# Mutations in a minibinder against Hydrogenobaculum dCTP deaminase

The target is the dUMP-forming dCTP deaminase from Hydrogenobaculum sp.

Target sequence: MILSDKTILDYIKSSKIIVEPFDESSLQCSSLDLRLSNSIAFYEELDIIDIKSPIQAKTVTFEEYFIINPGEFLLASTMEYIKLPEFITAFVEGRSSLGRLGLFIENAGWVDAGFEGQITLELYNANKYPIKLYKGMRICQLVFAKLDEIPSKVYRGKYLCQKGATPSKIFMDFDKK

Starting binder sequence: MTLEEFWEERGRRVRTPAAQEAARRLLDQYRREPDSYEVLLLHRAFMAEYRADMREQRRRAGGGQ

Predicted starting complex, target first:
């Protein structure tokens, strides 16, 4: 059951869903707009990405805006830190207005029940022009869904409690420790 | 290899003054303010100069145009 604005607001006010900071003007009919933080990251220059190896990335902060160049891939982060209860999952959805400018926001899309952290955004500029993006702009939205029952497994994944633009940890799927 | 070591290694390979200066500016900025957005800007500038320098070196090693 997808949550309406009334239920989203009720759950935020009752602390069943944590959103910090929360701005009530970000609430839409059946979703919550999230804002761009000041954190972006870029990967080191490589000949090839090996998914079995850790890849170093540099996270930087900007004051007002940053530019994403044509064909460039950058990681970014939401300003909002969220915490979902065990009975709520969520989906990260892009904004069509940004997609019409050739800015693709690739993400996991799925936010597992019990997730806690900031959302990492995968930005790709498919246009032939540089795009200027501003701190605090509405960058994506969350659609919340109530699960039919509390799942038997609680999210304890490798991105739990992440803050800022967080690079890929796919290499951990091959870690034998 | 760390990101700093990566930039140092690439900076040692360049021959043009422009690429050498771009490497120096990047490393100076990174060492001073490693989390600033200027690091990304200087990284972009260095990589552009680095790629141009590598193309020129290959051209000269190939005996001309």
């Amino acid at each position: 059951m997808i949550l309406s604005d009334k239920t989203i607001l009720d759950y935020i006010k009752s602390s069943k869903i944590i959103v910090e900071p929360f701005d009530e003007s970000s609430l839409q009919c059946s979703s919550l707009d999230l804002r761009l933080s000041n954190s972006i990251a870029f990967y080191e220059e490589l000949d090839i990405i090996d998914i079995k190896s850790p890849i170093q990335a540099k996270t930087v902060t900007f004051e007002e805006y940053f530019i994403i160049n044509p064909g460039e891939f950058l990681l970014a982060s939401t300003m909002e830190y969220i915490k979902l209860p065990e009975f709520i999952t969520a989906f990260v959805e892009g904004r069509s207005s940004l997609g019409r400018l050739g800015l693709f926001i690739e993400n996991a899309g799925w936010v597992d029940a019990g997730f806690e952290g900031q959302i990492t955004l995968e930005l790709y500029n498919a246009n032939k022009y540089p795009i200027k993006l501003y701190k605090g702009m509405r960058i994506c939205q969350l659609v919340f869904a109530k699960l039919d029952e509390i799942p038997s497994k609680v999210y304890r994944g490798k991105y739990l409690c992440q803050k800022g633009a967080t690079p890929s940890k796919i290499f951990m799927d091959f870690d034998k420790k | 290899m760390t990101l700093e070591e990566f930039w140092e290694e690439r900076g040692r390979r360049v021959r043009t003054p422009a690429a050498q200066e771009a490497a120096r500016r990047l490393l100076d900025q990174y060492r001073r303010e490693p989390d600033s957005y200027e690091v990304l800007l200087l990284h972009r500038a260095f990589m552009a100069e680095y790629r141009a320098d590598m193309r020129e070196q290959r051209r000269r090693a190939g005996g001309g145009q």

All structures and outcomes described here are computed predictions, and none has been tested experimentally.

## Trial 1: Y30→W and M47→R

With Y30→W and M47→R introduced, predicted affinity falls, and the starting design remains the baseline. On binder helix 2, W30 rests against target K58 as the tyrosine does. On helix 3, R47 keeps the methionine's packing against target E45 and adds a salt bridge to it. Binder L3 and V39 also gain contacts, so the contacts do not explain the decline.

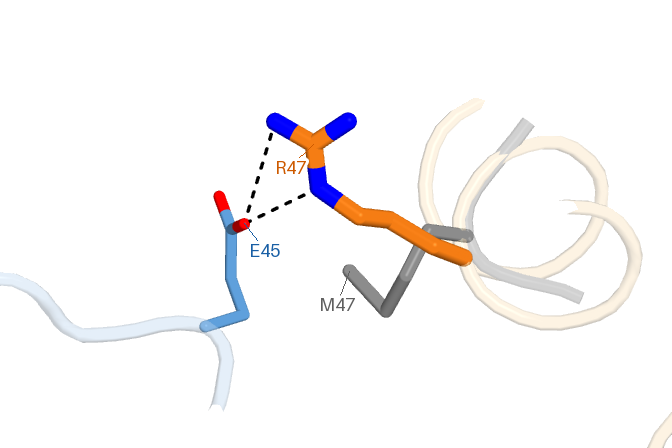
M47→R beside target E45, with the old side chain in gray, the new one in orange and target residues in blue. The close-ups each come from a single predicted structure, whose polar contacts are dashed; the text counts only contacts that most of the models share.

## Trial 2: F6→Y and R44→N

The binder with F6→Y and R44→N is predicted to be a far weaker hit than the baseline and is set aside. It cannot be placed reliably on the target. In the baseline, F6 on helix 1 lies against target E45, while R44 on helix 3 hydrogen-bonds to the backbone of target I67 and pairs with target E72. Asparagine, shorter and uncharged, is unlikely to replace both links, although the two mutations are not separated here.

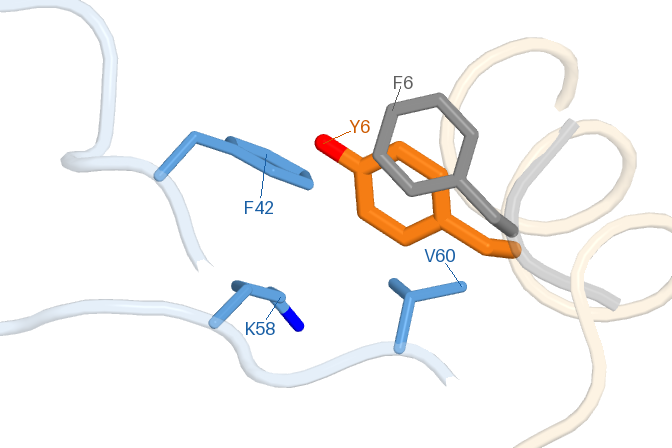
F6→Y with target F42, K58 and V60, the old binder superimposed on the new pose.

## Trial 3: F6→L

The modelled interface with F6→L is likely better than that of the baseline, and the mutation is carried forward. Packing at binder position 6 shifts from target E45 to its loop neighbor E44. Binder H43 also begins to pack against and hydrogen-bond to target E44. The smaller leucine may let this acidic loop settle more closely against helices 1 and 3.

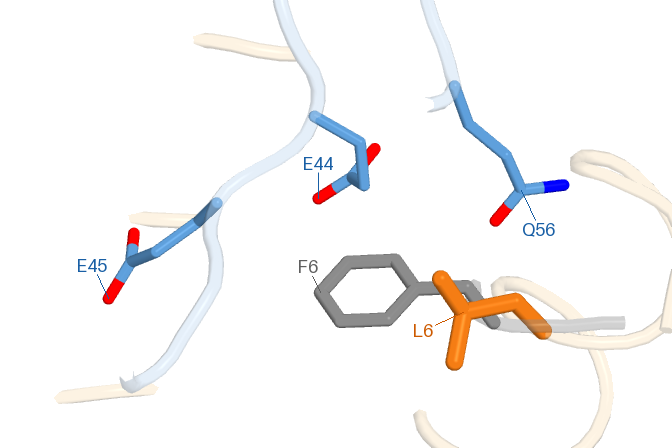
F6→L beside target E44, E45 and Q56.

## Trial 4: L6→R and H43→Y

Our calculations indicate that L6→R and H43→Y together slightly favor complex formation, and both enter the baseline. Binder R6 still lies against target E44, adding a salt bridge to it and a hydrogen bond to target Q56. Binder Y43 retains the histidine's packing on target F42 and hydrogen bond to E44. It gives up packing on E44 but hydrogen-bonds to the backbone of target E45, plausibly through its longer reach. Either mutation could account for the small gain.

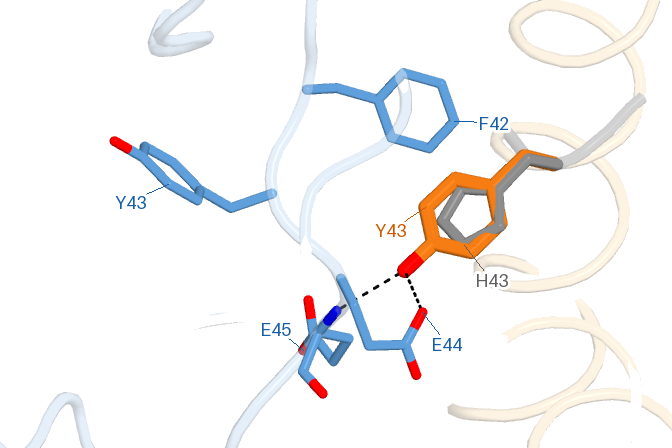
Binder H43→Y beside target F42, Y43, E44 and E45.

## Trial 5: R10→H and P34→Y

With R10→H and P34→Y introduced, predicted affinity falls sharply, and neither is kept. No dependable bound arrangement emerges. In the baseline, R10 on helix 1 forms a salt bridge with target E44 and a hydrogen bond to the backbone of target E45. P34, in the binder loop before helix 3, makes a backbone hydrogen bond to target K58. Histidine has less reach and charge than arginine, and removing proline may loosen the loop, so both are plausible causes.

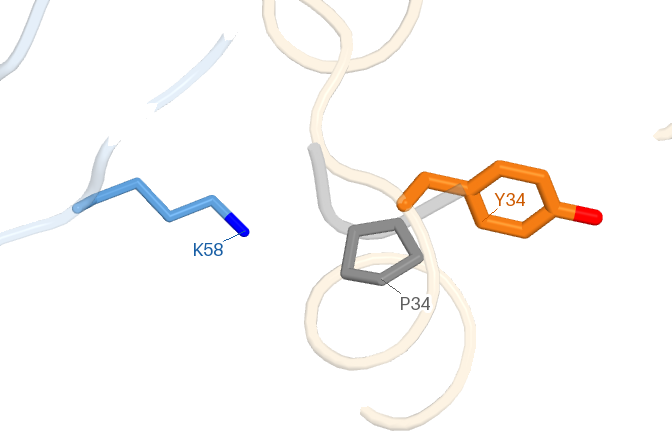
P34→Y beside target K58.

## Trial 6: P34→F and Y43→K

The binder with P34→F and Y43→K is a far weaker predicted hit, and the baseline stands. Its position on the target is again uncertain. The loop proline that bonds to target K58 is replaced, as is the binder tyrosine that engages target F42, E44 and E45. Lysine complements the glutamates in charge but offers F42 no ring. The harm cannot be assigned to either position alone.

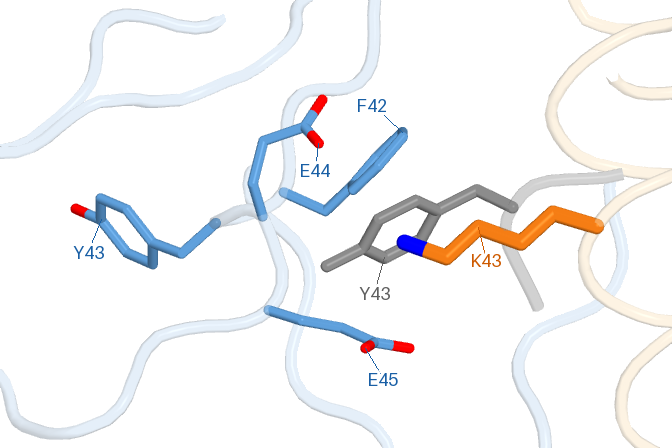
Binder Y43→K with target F42, Y43, E44 and E45.

## Trial 7: Y30→Q and M47→V

The modelled interface with Y30→Q and M47→V is likely on a par with that of the baseline, which is retained. Binder Q30 hydrogen-bonds to target K58 instead of packing against it, and V47 touches target L46 as well as E45. Elsewhere, binder R6 switches its salt bridge from target E44 to D47, and binder R10 loses its bond to the target backbone. Gains and losses appear to balance, suggesting some tolerance at positions 30 and 47.

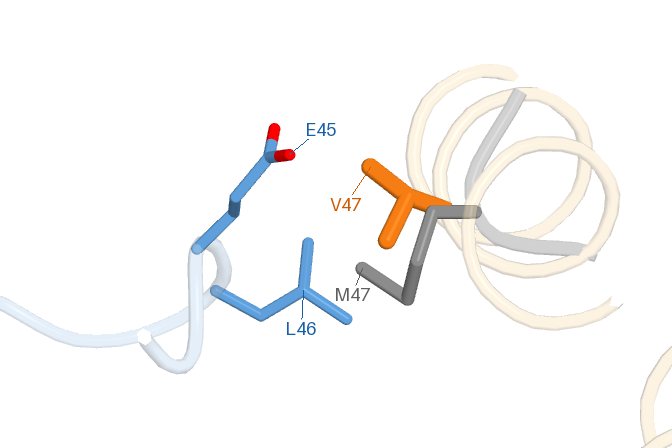
M47→V beside target E45 and L46.

## Trial 8: E4→L

Our calculations indicate that E4→L is roughly neutral toward complex formation, so the baseline is unchanged. Neither glutamate nor leucine at this helix 1 position makes lasting contact with the target. Binder W7 gains packing against target F42, without evident benefit.

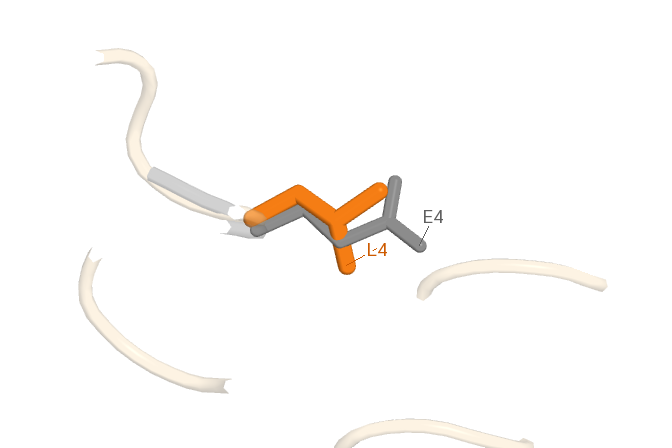
E4→L, with no target residue near enough to be drawn.

## Trial 9: Y37→L and Y43→M

With Y37→L and Y43→M introduced, predicted affinity drops steeply, and the pair is discarded. Binder Y37, at the start of helix 3, nestles against target I40, F62 and F66 and hydrogen-bonds to the backbones of target T61 and I67. L37 keeps only the F66 contact. Binder M43 still meets target F42 but loses the hydrogen bonds to E44 and E45. Both replacements lack a ring and a hydroxyl, which probably weakens two parts of the interface at once.

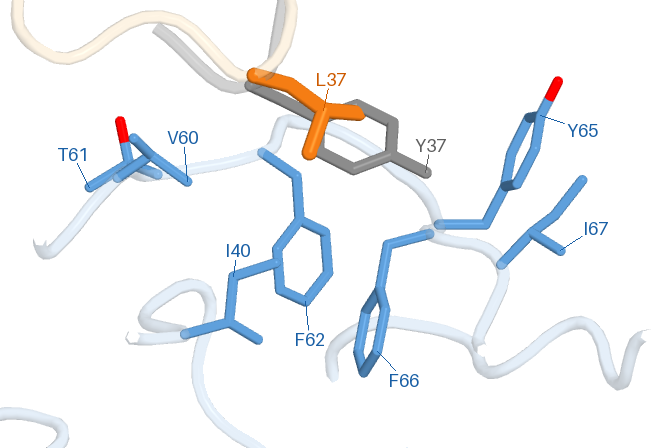
Y37→L among target I40, T61, F62, F66 and I67.

## Trial 10: R10→Y and S36→F

The binder with R10→Y and S36→F is expected to be a much weaker hit than the baseline and is not kept. Y10 only grazes target E44 and E45, giving up the arginine's salt bridge and hydrogen bond, and binder Y43 also loses its bond to E44. In the binder loop, F36 makes as little contact with target V60 and T61 as serine does. The lost polar links may contribute, as may the added bulk in the loop.

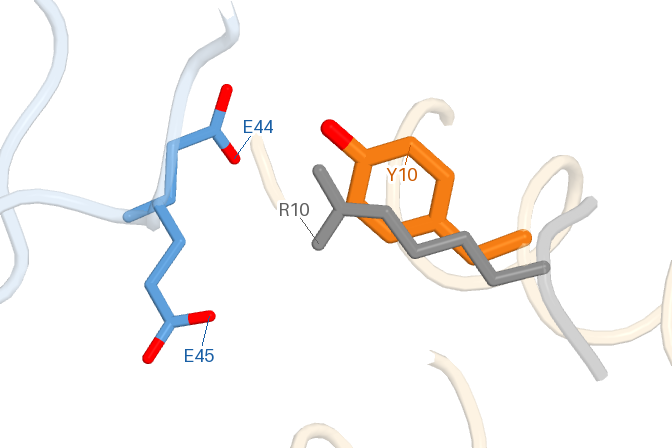
R10→Y beside target E44 and E45.

## Trial 11: L3→F and D53→T

The modelled interface with L3→F and D53→T is likely worse than that of the baseline, and both are dropped. On helix 1, F3 keeps the leucine's contacts with target E44 and K58 but not Q56. Binder M1 loses its backbone hydrogen bond to target Q56, and the contacts of binder R6 and R10 rearrange. Position 53 on helix 3 has no persistent target contact in either form. The larger ring may displace helix 1, though an indirect effect of T53 cannot be excluded.

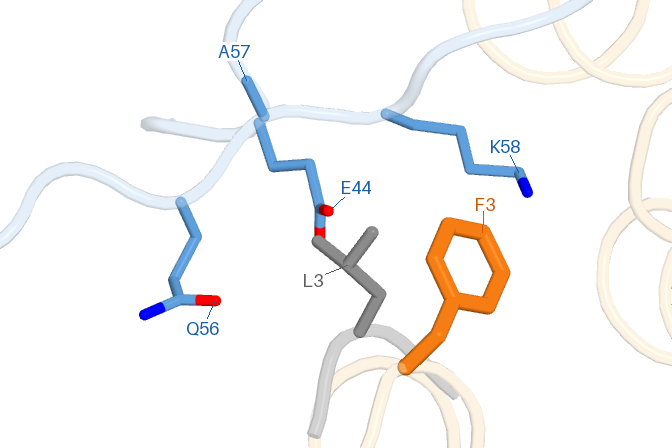
L3→F beside target E44, Q56, A57 and K58.

## Trial 12: D35→F

Our calculations indicate that D35→F disfavors complex formation, so the aspartate stays. This binder loop position keeps its backbone hydrogen bonds with target T61 but loses its salt bridge to target K58. Binder R6 and Y43 also lose polar links to target E44. Because the backbone pairing survives, the negative charge beside K58 appears to have value of its own.

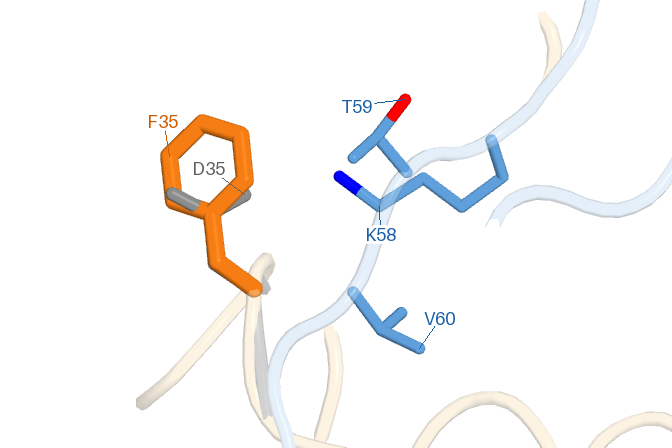
D35→F beside target K58, T59 and V60.

## Trial 13: R10→N and Y37→F

With R10→N and Y37→F introduced, computed affinity falls far below that of the baseline, and neither is adopted. Binder N10 has no stable hold on the target. F37 preserves the packing against target I40, F62 and F66 and the backbone pairing with T61, but without a hydroxyl it loses the bond to target I67. Binder R6, D35 and Y43 each lose a hydrogen bond too. Aromatic packing thus seems insufficient when these polar links go, although the share of each mutation is unknown.

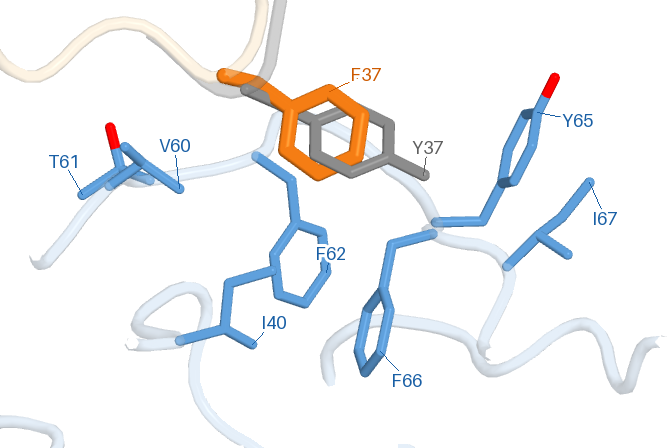
Y37→F among target I40, T61, F62, F66 and I67.

## Trial 14: S36→M

The binder with S36→M is predicted to be a far weaker hit, and serine is retained. The variant finds no convincing placement, even though S36 only brushes target V60 and T61. Lost contacts hardly explain so large an effect. Position 36 lies between binder D35 and Y37, which both pair with the backbone of target T61, so a small polar residue may be needed to shape the entry into helix 3.

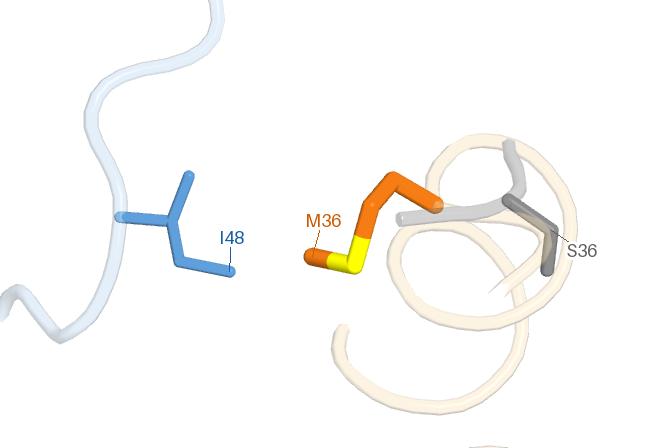
S36→M with target I48, the old binder superimposed on the new pose.

## Trial 15: E4→L and R6→L

The modelled interface with E4→L and R6→L is likely slightly better than that of the baseline, and both are carried forward. Binder L6 keeps the packing against target E44 while giving up the arginine's salt bridge to it and hydrogen bond to target Q56. L4 makes no lasting target contact, and binder W7 again meets target F42. Since E4→L alone is neutral in trial 8, the return to L6 probably supplies the gain, at least alongside L4. The contacts do not show why.

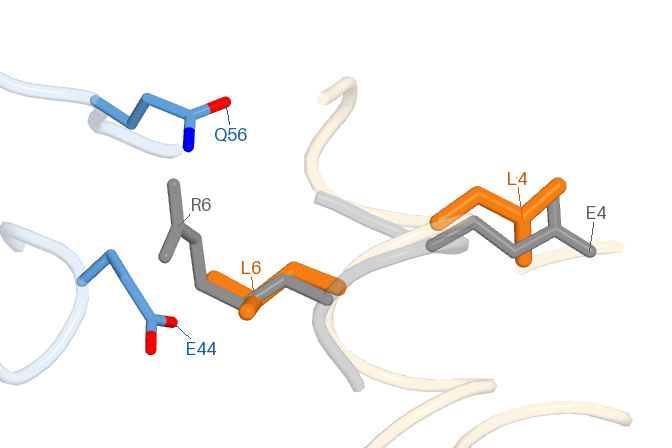
R6→L and E4→L with target E44 and Q56.

## Trial 16: Y37→H and Y43→M

Our calculations indicate that Y37→H and Y43→M strongly disfavor complex formation, and the baseline stands. The complex is too uncertain for new contacts to be assigned. Histidine, smaller and more polar than tyrosine, probably covers target I40, F62 and F66 poorly, and methionine has no hydroxyl to offer target E44 and E45. As in trial 9, both binder tyrosines change together, leaving their separate roles unresolved.

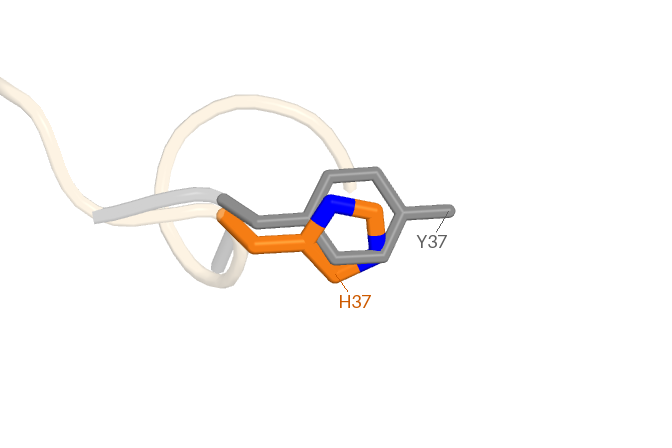
Y37→H, with the old binder superimposed on the new pose and no target residue near enough to be drawn.

## Trial 17: R44→I

With R44→I introduced, predicted affinity falls steeply, and the arginine is kept. No reliable binding mode remains. A short, branched hydrocarbon can reproduce neither the salt bridge to target E72 nor the hydrogen bond to the backbone of target I67. This single mutation points to binder R44 as an anchor and suggests that its loss could suffice to explain trial 2.

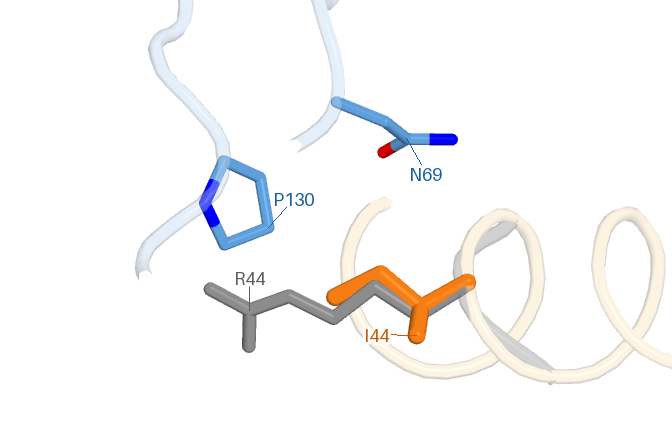
R44→I with target N69 and P130, the old binder superimposed on the new pose.

## Trial 18: R10→Y

The binder with R10→Y is a weaker predicted hit than the baseline and is not kept. Y10 hydrogen-bonds to target E44 but lacks the salt bridge and the bond to the backbone of target E45, suggesting that a neutral donor only partly replaces arginine. The decline is milder than in trial 10, consistent with an added cost of S36→F there, although the baselines differ.

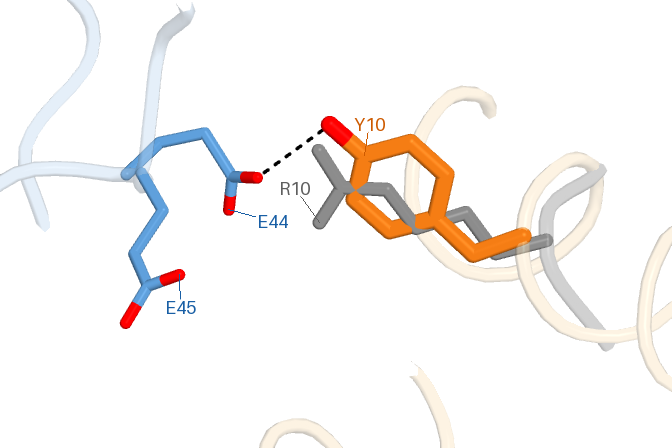
R10→Y with target E44 and E45.

## Final design: E4→L, F6→L and H43→Y

The best design is that of trial 15. It carries E4→L, F6→L and H43→Y, its interface is modelled with confidence, and it is predicted to bind far better than the starting design.

Final binder sequence: MTLLELWEERGRRVRTPAAQEAARRLLDQYRREPDSYEVLLLYRAFMAEYRADMREQRRRAGGGQ

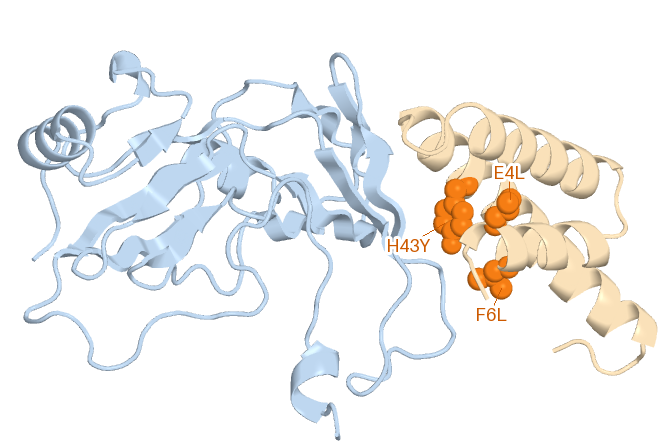
The whole final complex, with the target in pale blue, the binder in pale orange and the side chains that differ from the start as orange spheres.

Around target F42 and the acidic E44–E45 loop, the predictions favor a mixture of packing and well-placed hydrogen-bond donors. On the binder, this means arginine at position 10, leucine rather than phenylalanine at 6, and a ring able to hydrogen-bond at 43, with L3 and W7 packing alongside. Extra positive charge is not reliably useful: arginines at binder positions 6 and 47 form salt bridges, yet neither appears in the best design.

Along the target's strands, the predictions favor leaving binder positions 34 to 37 intact. Proline precedes an aspartate that pairs with target K58, a small serine follows, and a tyrosine covers target I40, F62 and F66 while bonding to the target backbone. Binder R44 supplies the long, charged side chain that links target I67 and E72. Single mutations support the choices at binder positions 6, 10, 35, 36 and 44, whereas the evidence at 3, 34, 37 and 43 comes only from paired changes.

Binder position 4 accepts glutamate or leucine, and positions 30 and 47 tolerate glutamine and valine together. The predictions argue against removing the charges of binder R10, D35 or R44, replacing both Y37 and Y43, or enlarging S36, however little that serine touches the target.